Substitutions in a minibinder against a cyanobacterial antitoxin

A lone cysteine lies in a loop of the target, an antitoxin from Cyanophyceae, between helices that present hydrophobic side chains and a pair of adjacent glycines. A 69-residue helical minibinder is modelled across this surface, mainly through its third helix. All structures and binding effects described here are computed, and none is measured experimentally.

Target sequence: MKIVTVTEAKEQVDELVNDTNDNHQPILLSGTKNNAILIAEEDWKSIQETLYLYSIPGMVDSIIEGGNTSIEDCLDETGIRAILNG

Starting binder sequence: MSKEEAARAYEFVADVADELAEENPPMSSWLRRMARMLREDAESLREKGKPEKPALIGAAQNVVKFLNQ

Predicted starting complex, target first:
């Protein structure tokens, strides 16, 4: 994780915002009393979406179960064929 | 199932995911990213005969089914 002091961040905020958006790596802003995390808005929203997925009963289990299902079973499933033909 | 039929199945699930993104704001970006990955794999099926991410279609189908309940 990249670490930048608050004093340094004041001088290069625009660059740090671009950096975290370009590489999707959070930046630790180190202060004398407190620390904070600078993170791209897109990455923050992705975290919130992941938490939302976990809040829906059965959703994550269904995702995992689907990922363990063979492609052949998925494509031969009546539901997919009905969707394609409907 | 032919490569073309499989690719169309991937594209259909991607289209549904994009529609669900409009209906599900808290996970809209996640659903649109899934749709994009499905279309990339449809292209891979047509060009190479197999997807880049073999586990994707099963996970995607289950998300779509879950949200359409």

Substitutions always refer to the binder. Each design is made from, and compared with, the parent sequence, meaning the best design up to that point.

With I57F, in the third helix, the modelled interface improves. Both side chains rest against target C74, and the aromatic ring may cover that loop more fully. Elsewhere, binder M1 and A9 gain contact with target D76 and binder F12 with target E77, while binder K65 loses its salt bridge to E77, so the benefit may not be purely local. I57F is carried forward.

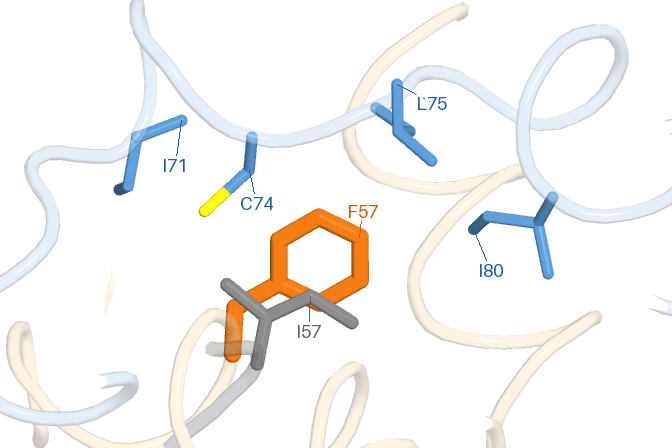
I57F near target I71, C74, L75 and I80, with the old side chain in gray, the new one in orange and target residues in blue. These views use one predicted model apiece and draw its polar contacts as dashes; only those that persist from model to model count as bonds in the text.

K65I, further along the same helix, improves the modelled interface. The lysine, already without its salt bridge, lies against target I83, as does the isoleucine. A branched hydrocarbon probably suits this nonpolar neighbour better than a charged side chain does. K65I joins the parent sequence.

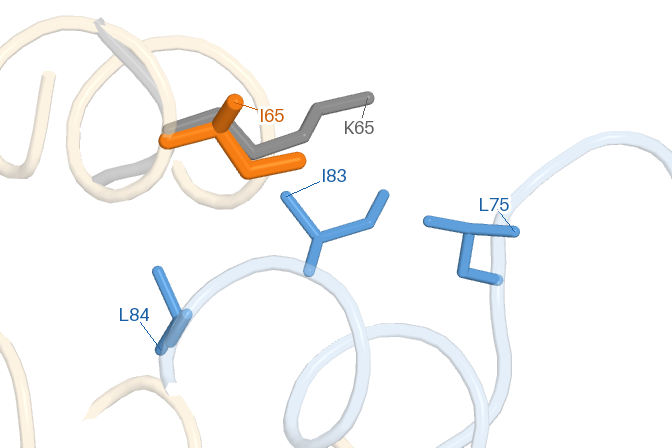
K65I beside target L75, I83 and L84.

With G58A, the modelled interface deteriorates sharply. This third-helix glycine only grazes target G66, G67 and C74, yet the alanine variant cannot be placed reliably on the target. The chains may approach too closely here to admit even a methyl group.

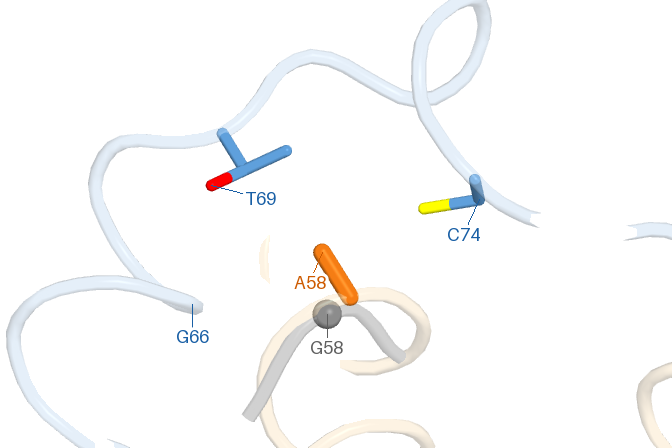
G58A with target G66, T69 and C74.

I65A/N68E, near the binder's C terminus, brings a large deterioration in the modelled interface. Alanine only brushes target I83 and L84, whereas isoleucine sits against I83. Glutamate stays in contact with target L84 but lacks the asparagine's hydrogen bond to its backbone. Either loss could be responsible.

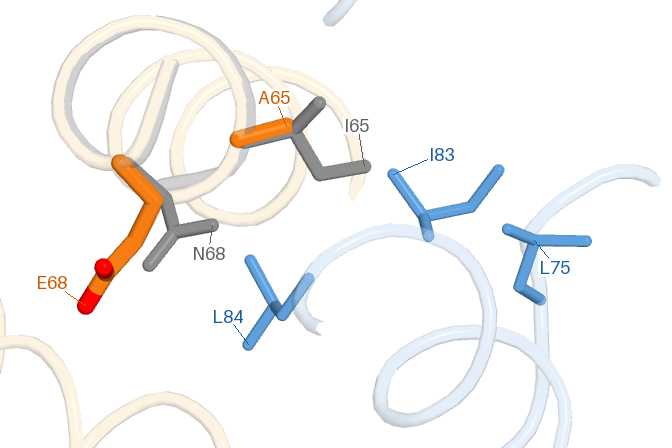
I65A/N68E with target L75, I83 and L84.

F66I, in the third helix, leaves the modelled interface about as good as before. Phenylalanine spans target I56, G58 and M59, while isoleucine reaches only M59. Binder V63 gains contact with target M59, and a backbone hydrogen bond between binder A59 and target G66 disappears. The ring seems dispensable, but the parent sequence stays as it is.

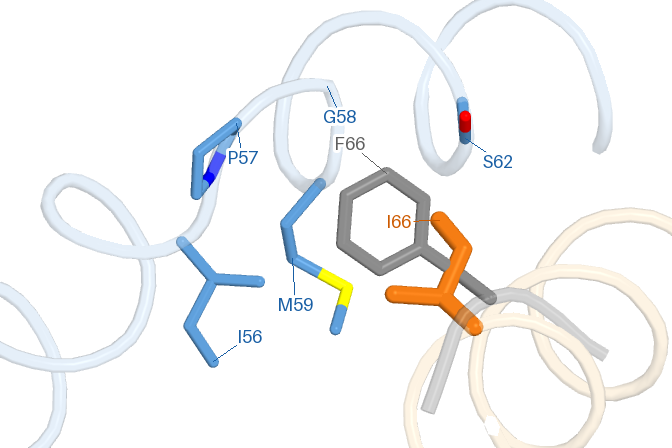
F66I near target I56, G58, M59 and S62.

On substitution of the middle of the third helix with N62L, the modelled interface deteriorates greatly. Asparagine hydrogen-bonds to the backbone of target S62. Leucine touches target S62, E65 and G66 but cannot form that bond, which suggests that broader contact does not make up for a well-placed amide.

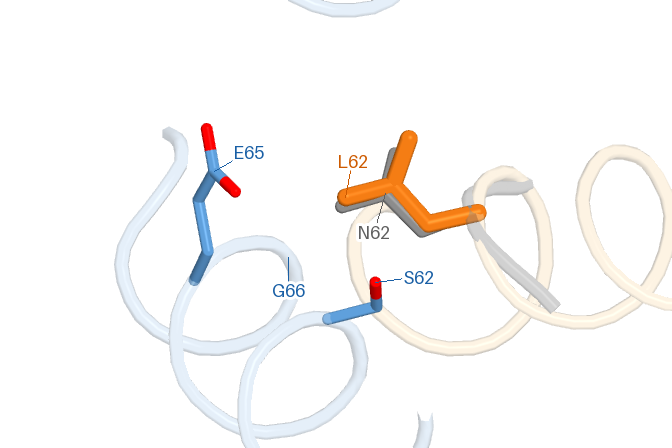
N62L with target S62, E65 and G66.

For A9L/N62T, the modelled interface deteriorates markedly. Leucine in the first helix extends the alanine's contact with target D76 to E77, while threonine touches target S62 without the backbone hydrogen bond. Binder F66 gains contact with S62, but binder M1, F12 and A59 lose target D76, L84 and I63, respectively. The missing bond echoes N62L, although the two substitutions are not separated here.

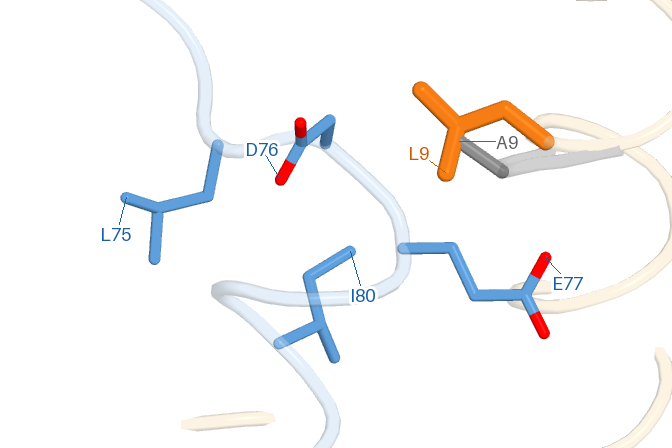
A9L beside target L75, D76, E77 and I80.

A9Y/N68I makes the modelled interface deteriorate severely. Tyrosine hydrogen-bonds to the backbone of target L75, D76 and E77 and reaches I80, while binder M1 loses contact with D76. Isoleucine touches target I83 and L84 but gives up the hydrogen bond to L84. That loss, or the bulk of the tyrosine, may outweigh the added interactions.

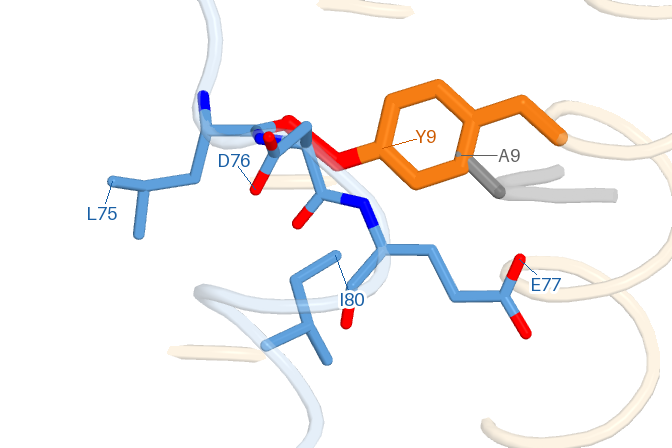
A9Y beside target L75, D76, E77 and I80.

With Q61L, in the third helix, the modelled interface deteriorates steeply. Glutamine lies against target C74, L75 and I80 and hydrogen-bonds to the L75 backbone. The leucine variant yields no dependable arrangement of the complex. Even among hydrophobic side chains, this loop's backbone appears to need a polar partner.

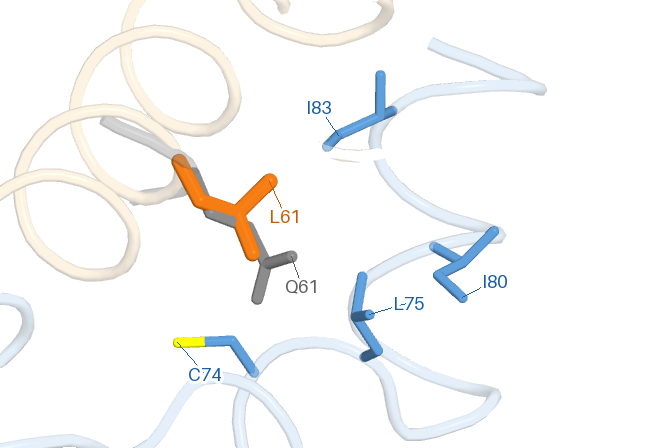
Q61L among target C74, L75, I80 and I83.

The design F12W/P26H shows a large deterioration of the modelled interface. In the first helix, phenylalanine contacts target E77, I80, R81 and L84, and tryptophan retains all but L84. Histidine, like the loop proline it replaces, meets target Y52, and binder A9 loses target D76. A poorer fit of the larger ring or a less rigid loop could each contribute.

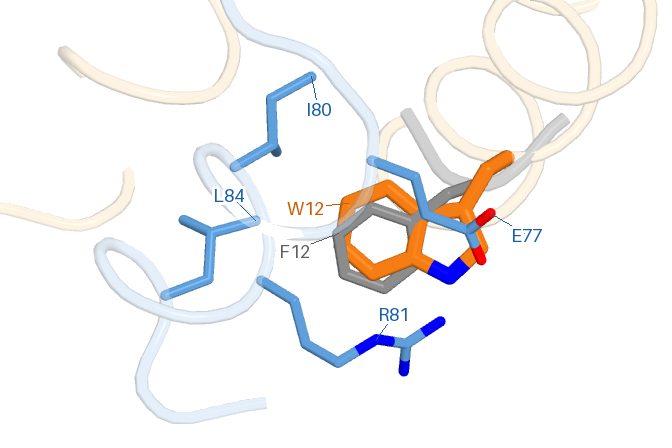
F12W with target E77, I80, R81 and L84.

Under F57S/G58H, the modelled interface deteriorates sharply. The binder has no trustworthy placement, so its new contacts are unknown. Serine removes the ring that covers target C74, and histidine adds bulk opposite target G66 and G67. Crowding would agree with G58A, though the lost ring may also matter.

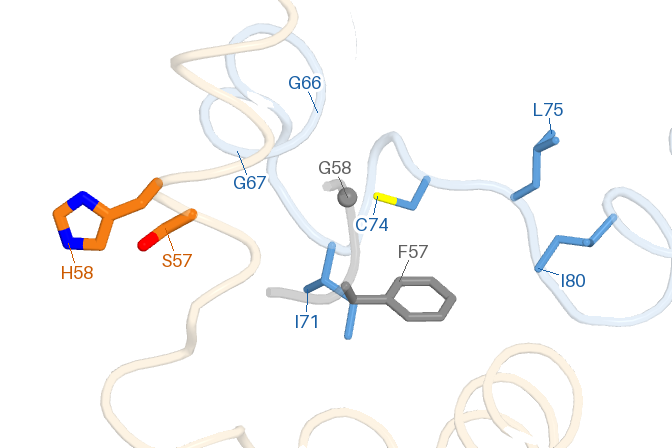
F57S/G58H laid onto the parent's pose, with target G66, G67, I71 and C74.

P26E/A55Y has no appreciable effect on the quality of the modelled interface. Glutamate keeps the loop's contact with target Y52, and tyrosine keeps the third helix's contact with target G67. Neither larger side chain finds a new partner, and the pair is not retained. Proline therefore seems not to be essential at binder position 26.

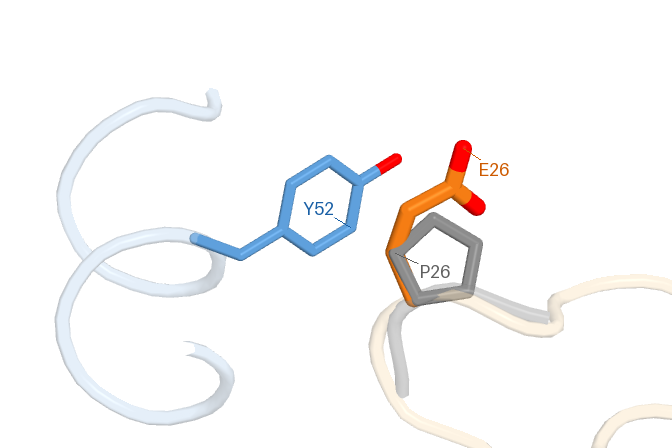
P26E next to target Y52.

With V64Y, the modelled interface deteriorates greatly. This third-helix valine makes only glancing contact with target L84, and the position of the variant on the target is uncertain. The contacts do not explain so large an effect; the ring might disturb the binder's own packing.

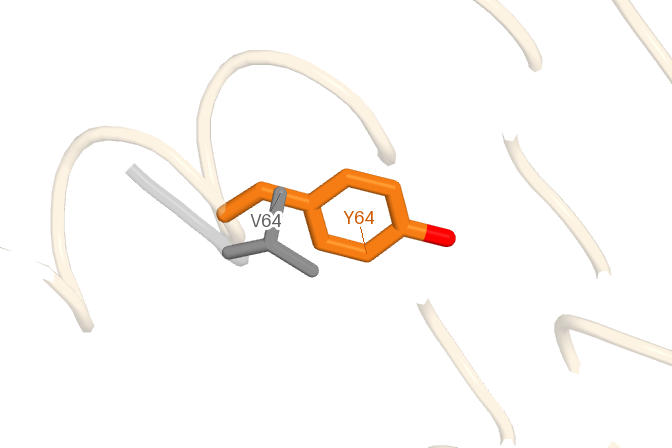
V64Y, with no target residue close enough to be drawn.

W30R, in the second helix, causes the modelled interface to deteriorate severely. Tryptophan lies against target L53 and I63, and its backbone hydrogen-bonds to target E49. No convincing complex is obtained with arginine, whose flexible, charged side chain is probably a poor replacement for a broad ring on this hydrophobic patch.

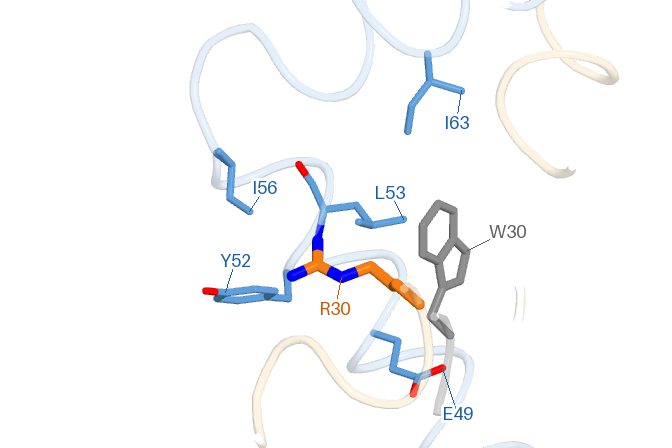
W30R laid onto the parent's pose, with target E49, Y52, L53 and I63.

After F66H, the modelled interface holds roughly steady. Histidine keeps target G58 and M59, loses I56, and hydrogen-bonds to target S62 and the P57 backbone. Binder V63 also gains contact with target M59. The polar gains may offset the reduced hydrophobic cover, and the substitution is not carried forward.

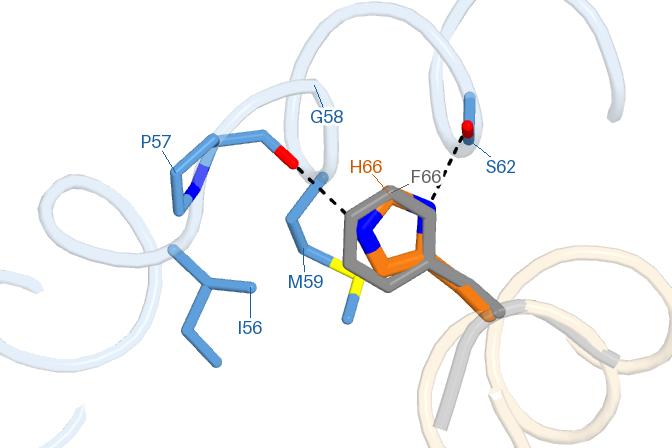
F66H with target I56, P57, G58, M59 and S62.

With N68F, the modelled interface deteriorates. Phenylalanine still touches target L84 but cannot hydrogen-bond to its backbone. The glutamate and isoleucine variants lose the same bond, and this single substitution supports the inference that the asparagine's amide is useful.

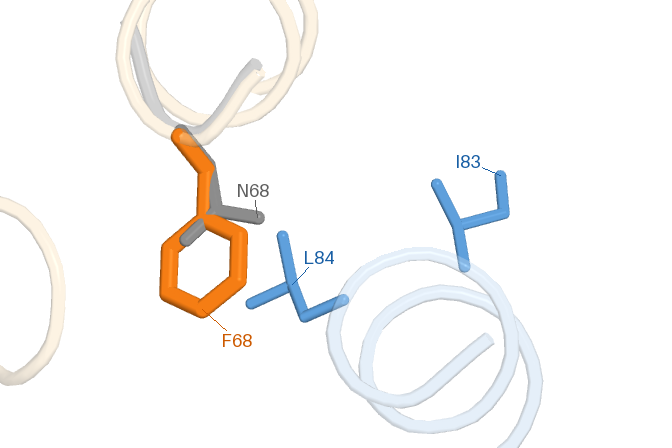
N68F beside target I83 and L84.

For M27I/F66I, the modelled interface improves. In the loop before the second helix, I27 keeps the methionine's contacts with target Y52 and L53 and adds E49, against which binder W30 now also rests. F66I behaves as before: its contact narrows to target M59, binder V63 gains M59, and the bond between binder A59 and target G66 is lost. Because F66I alone is neutral, the gain probably comes from M27I, by itself or through the pairing. Both are retained.

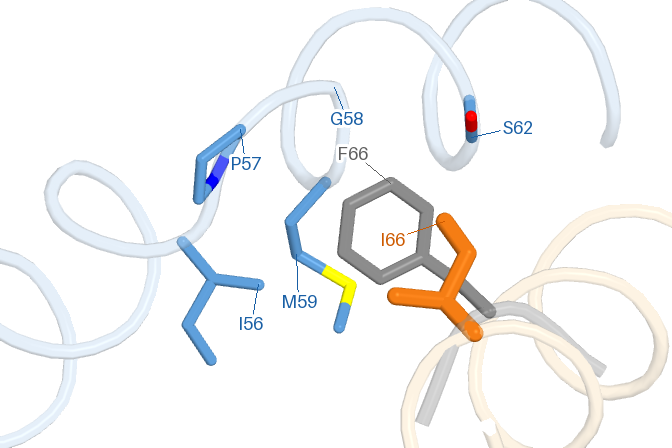
F66I in the M27I/F66I design, near target I56, G58, M59 and S62.

The best design overall is M27I/I57F/K65I/F66I. Its modelled interface improves greatly on that of the starting binder and is predicted with confidence.

Final binder sequence: MSKEEAARAYEFVADVADELAEENPPISSWLRRMARMLREDAESLREKGKPEKPALFGAAQNVVIILNQ

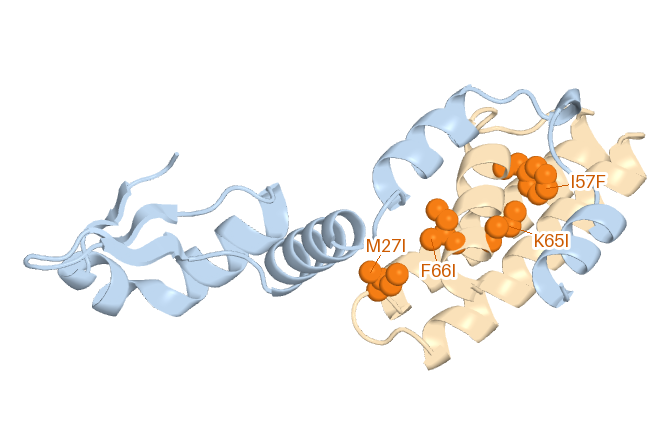
The final complex, with the target in pale blue, the binder in pale orange and side chains that differ from the start as orange spheres.

The predictions favor a binder that covers this target's hydrophobic side chains and offers amides to its exposed backbone. The aromatic contacts come from binder W30 on target L53 and I63, binder F57 on target C74, and binder F12 on the target helix from E77 to L84. Isoleucine is favored at binder position 65, against target I83, and probably at position 27, beside target Y52 and L53. Binder Q61, N62 and N68 supply hydrogen bonds to the backbone of target L75, S62 and L84, respectively, and glycine is preferred at binder position 58.

Binder position 66 accepts phenylalanine, isoleucine or histidine against target M59, and positions 26 and 55 also appear to allow some variation. The predictions weigh against exchanging the three amides for hydrophobic side chains, enlarging binder G58, placing a bulky ring at binder position 64, or replacing binder W30 with a charged residue.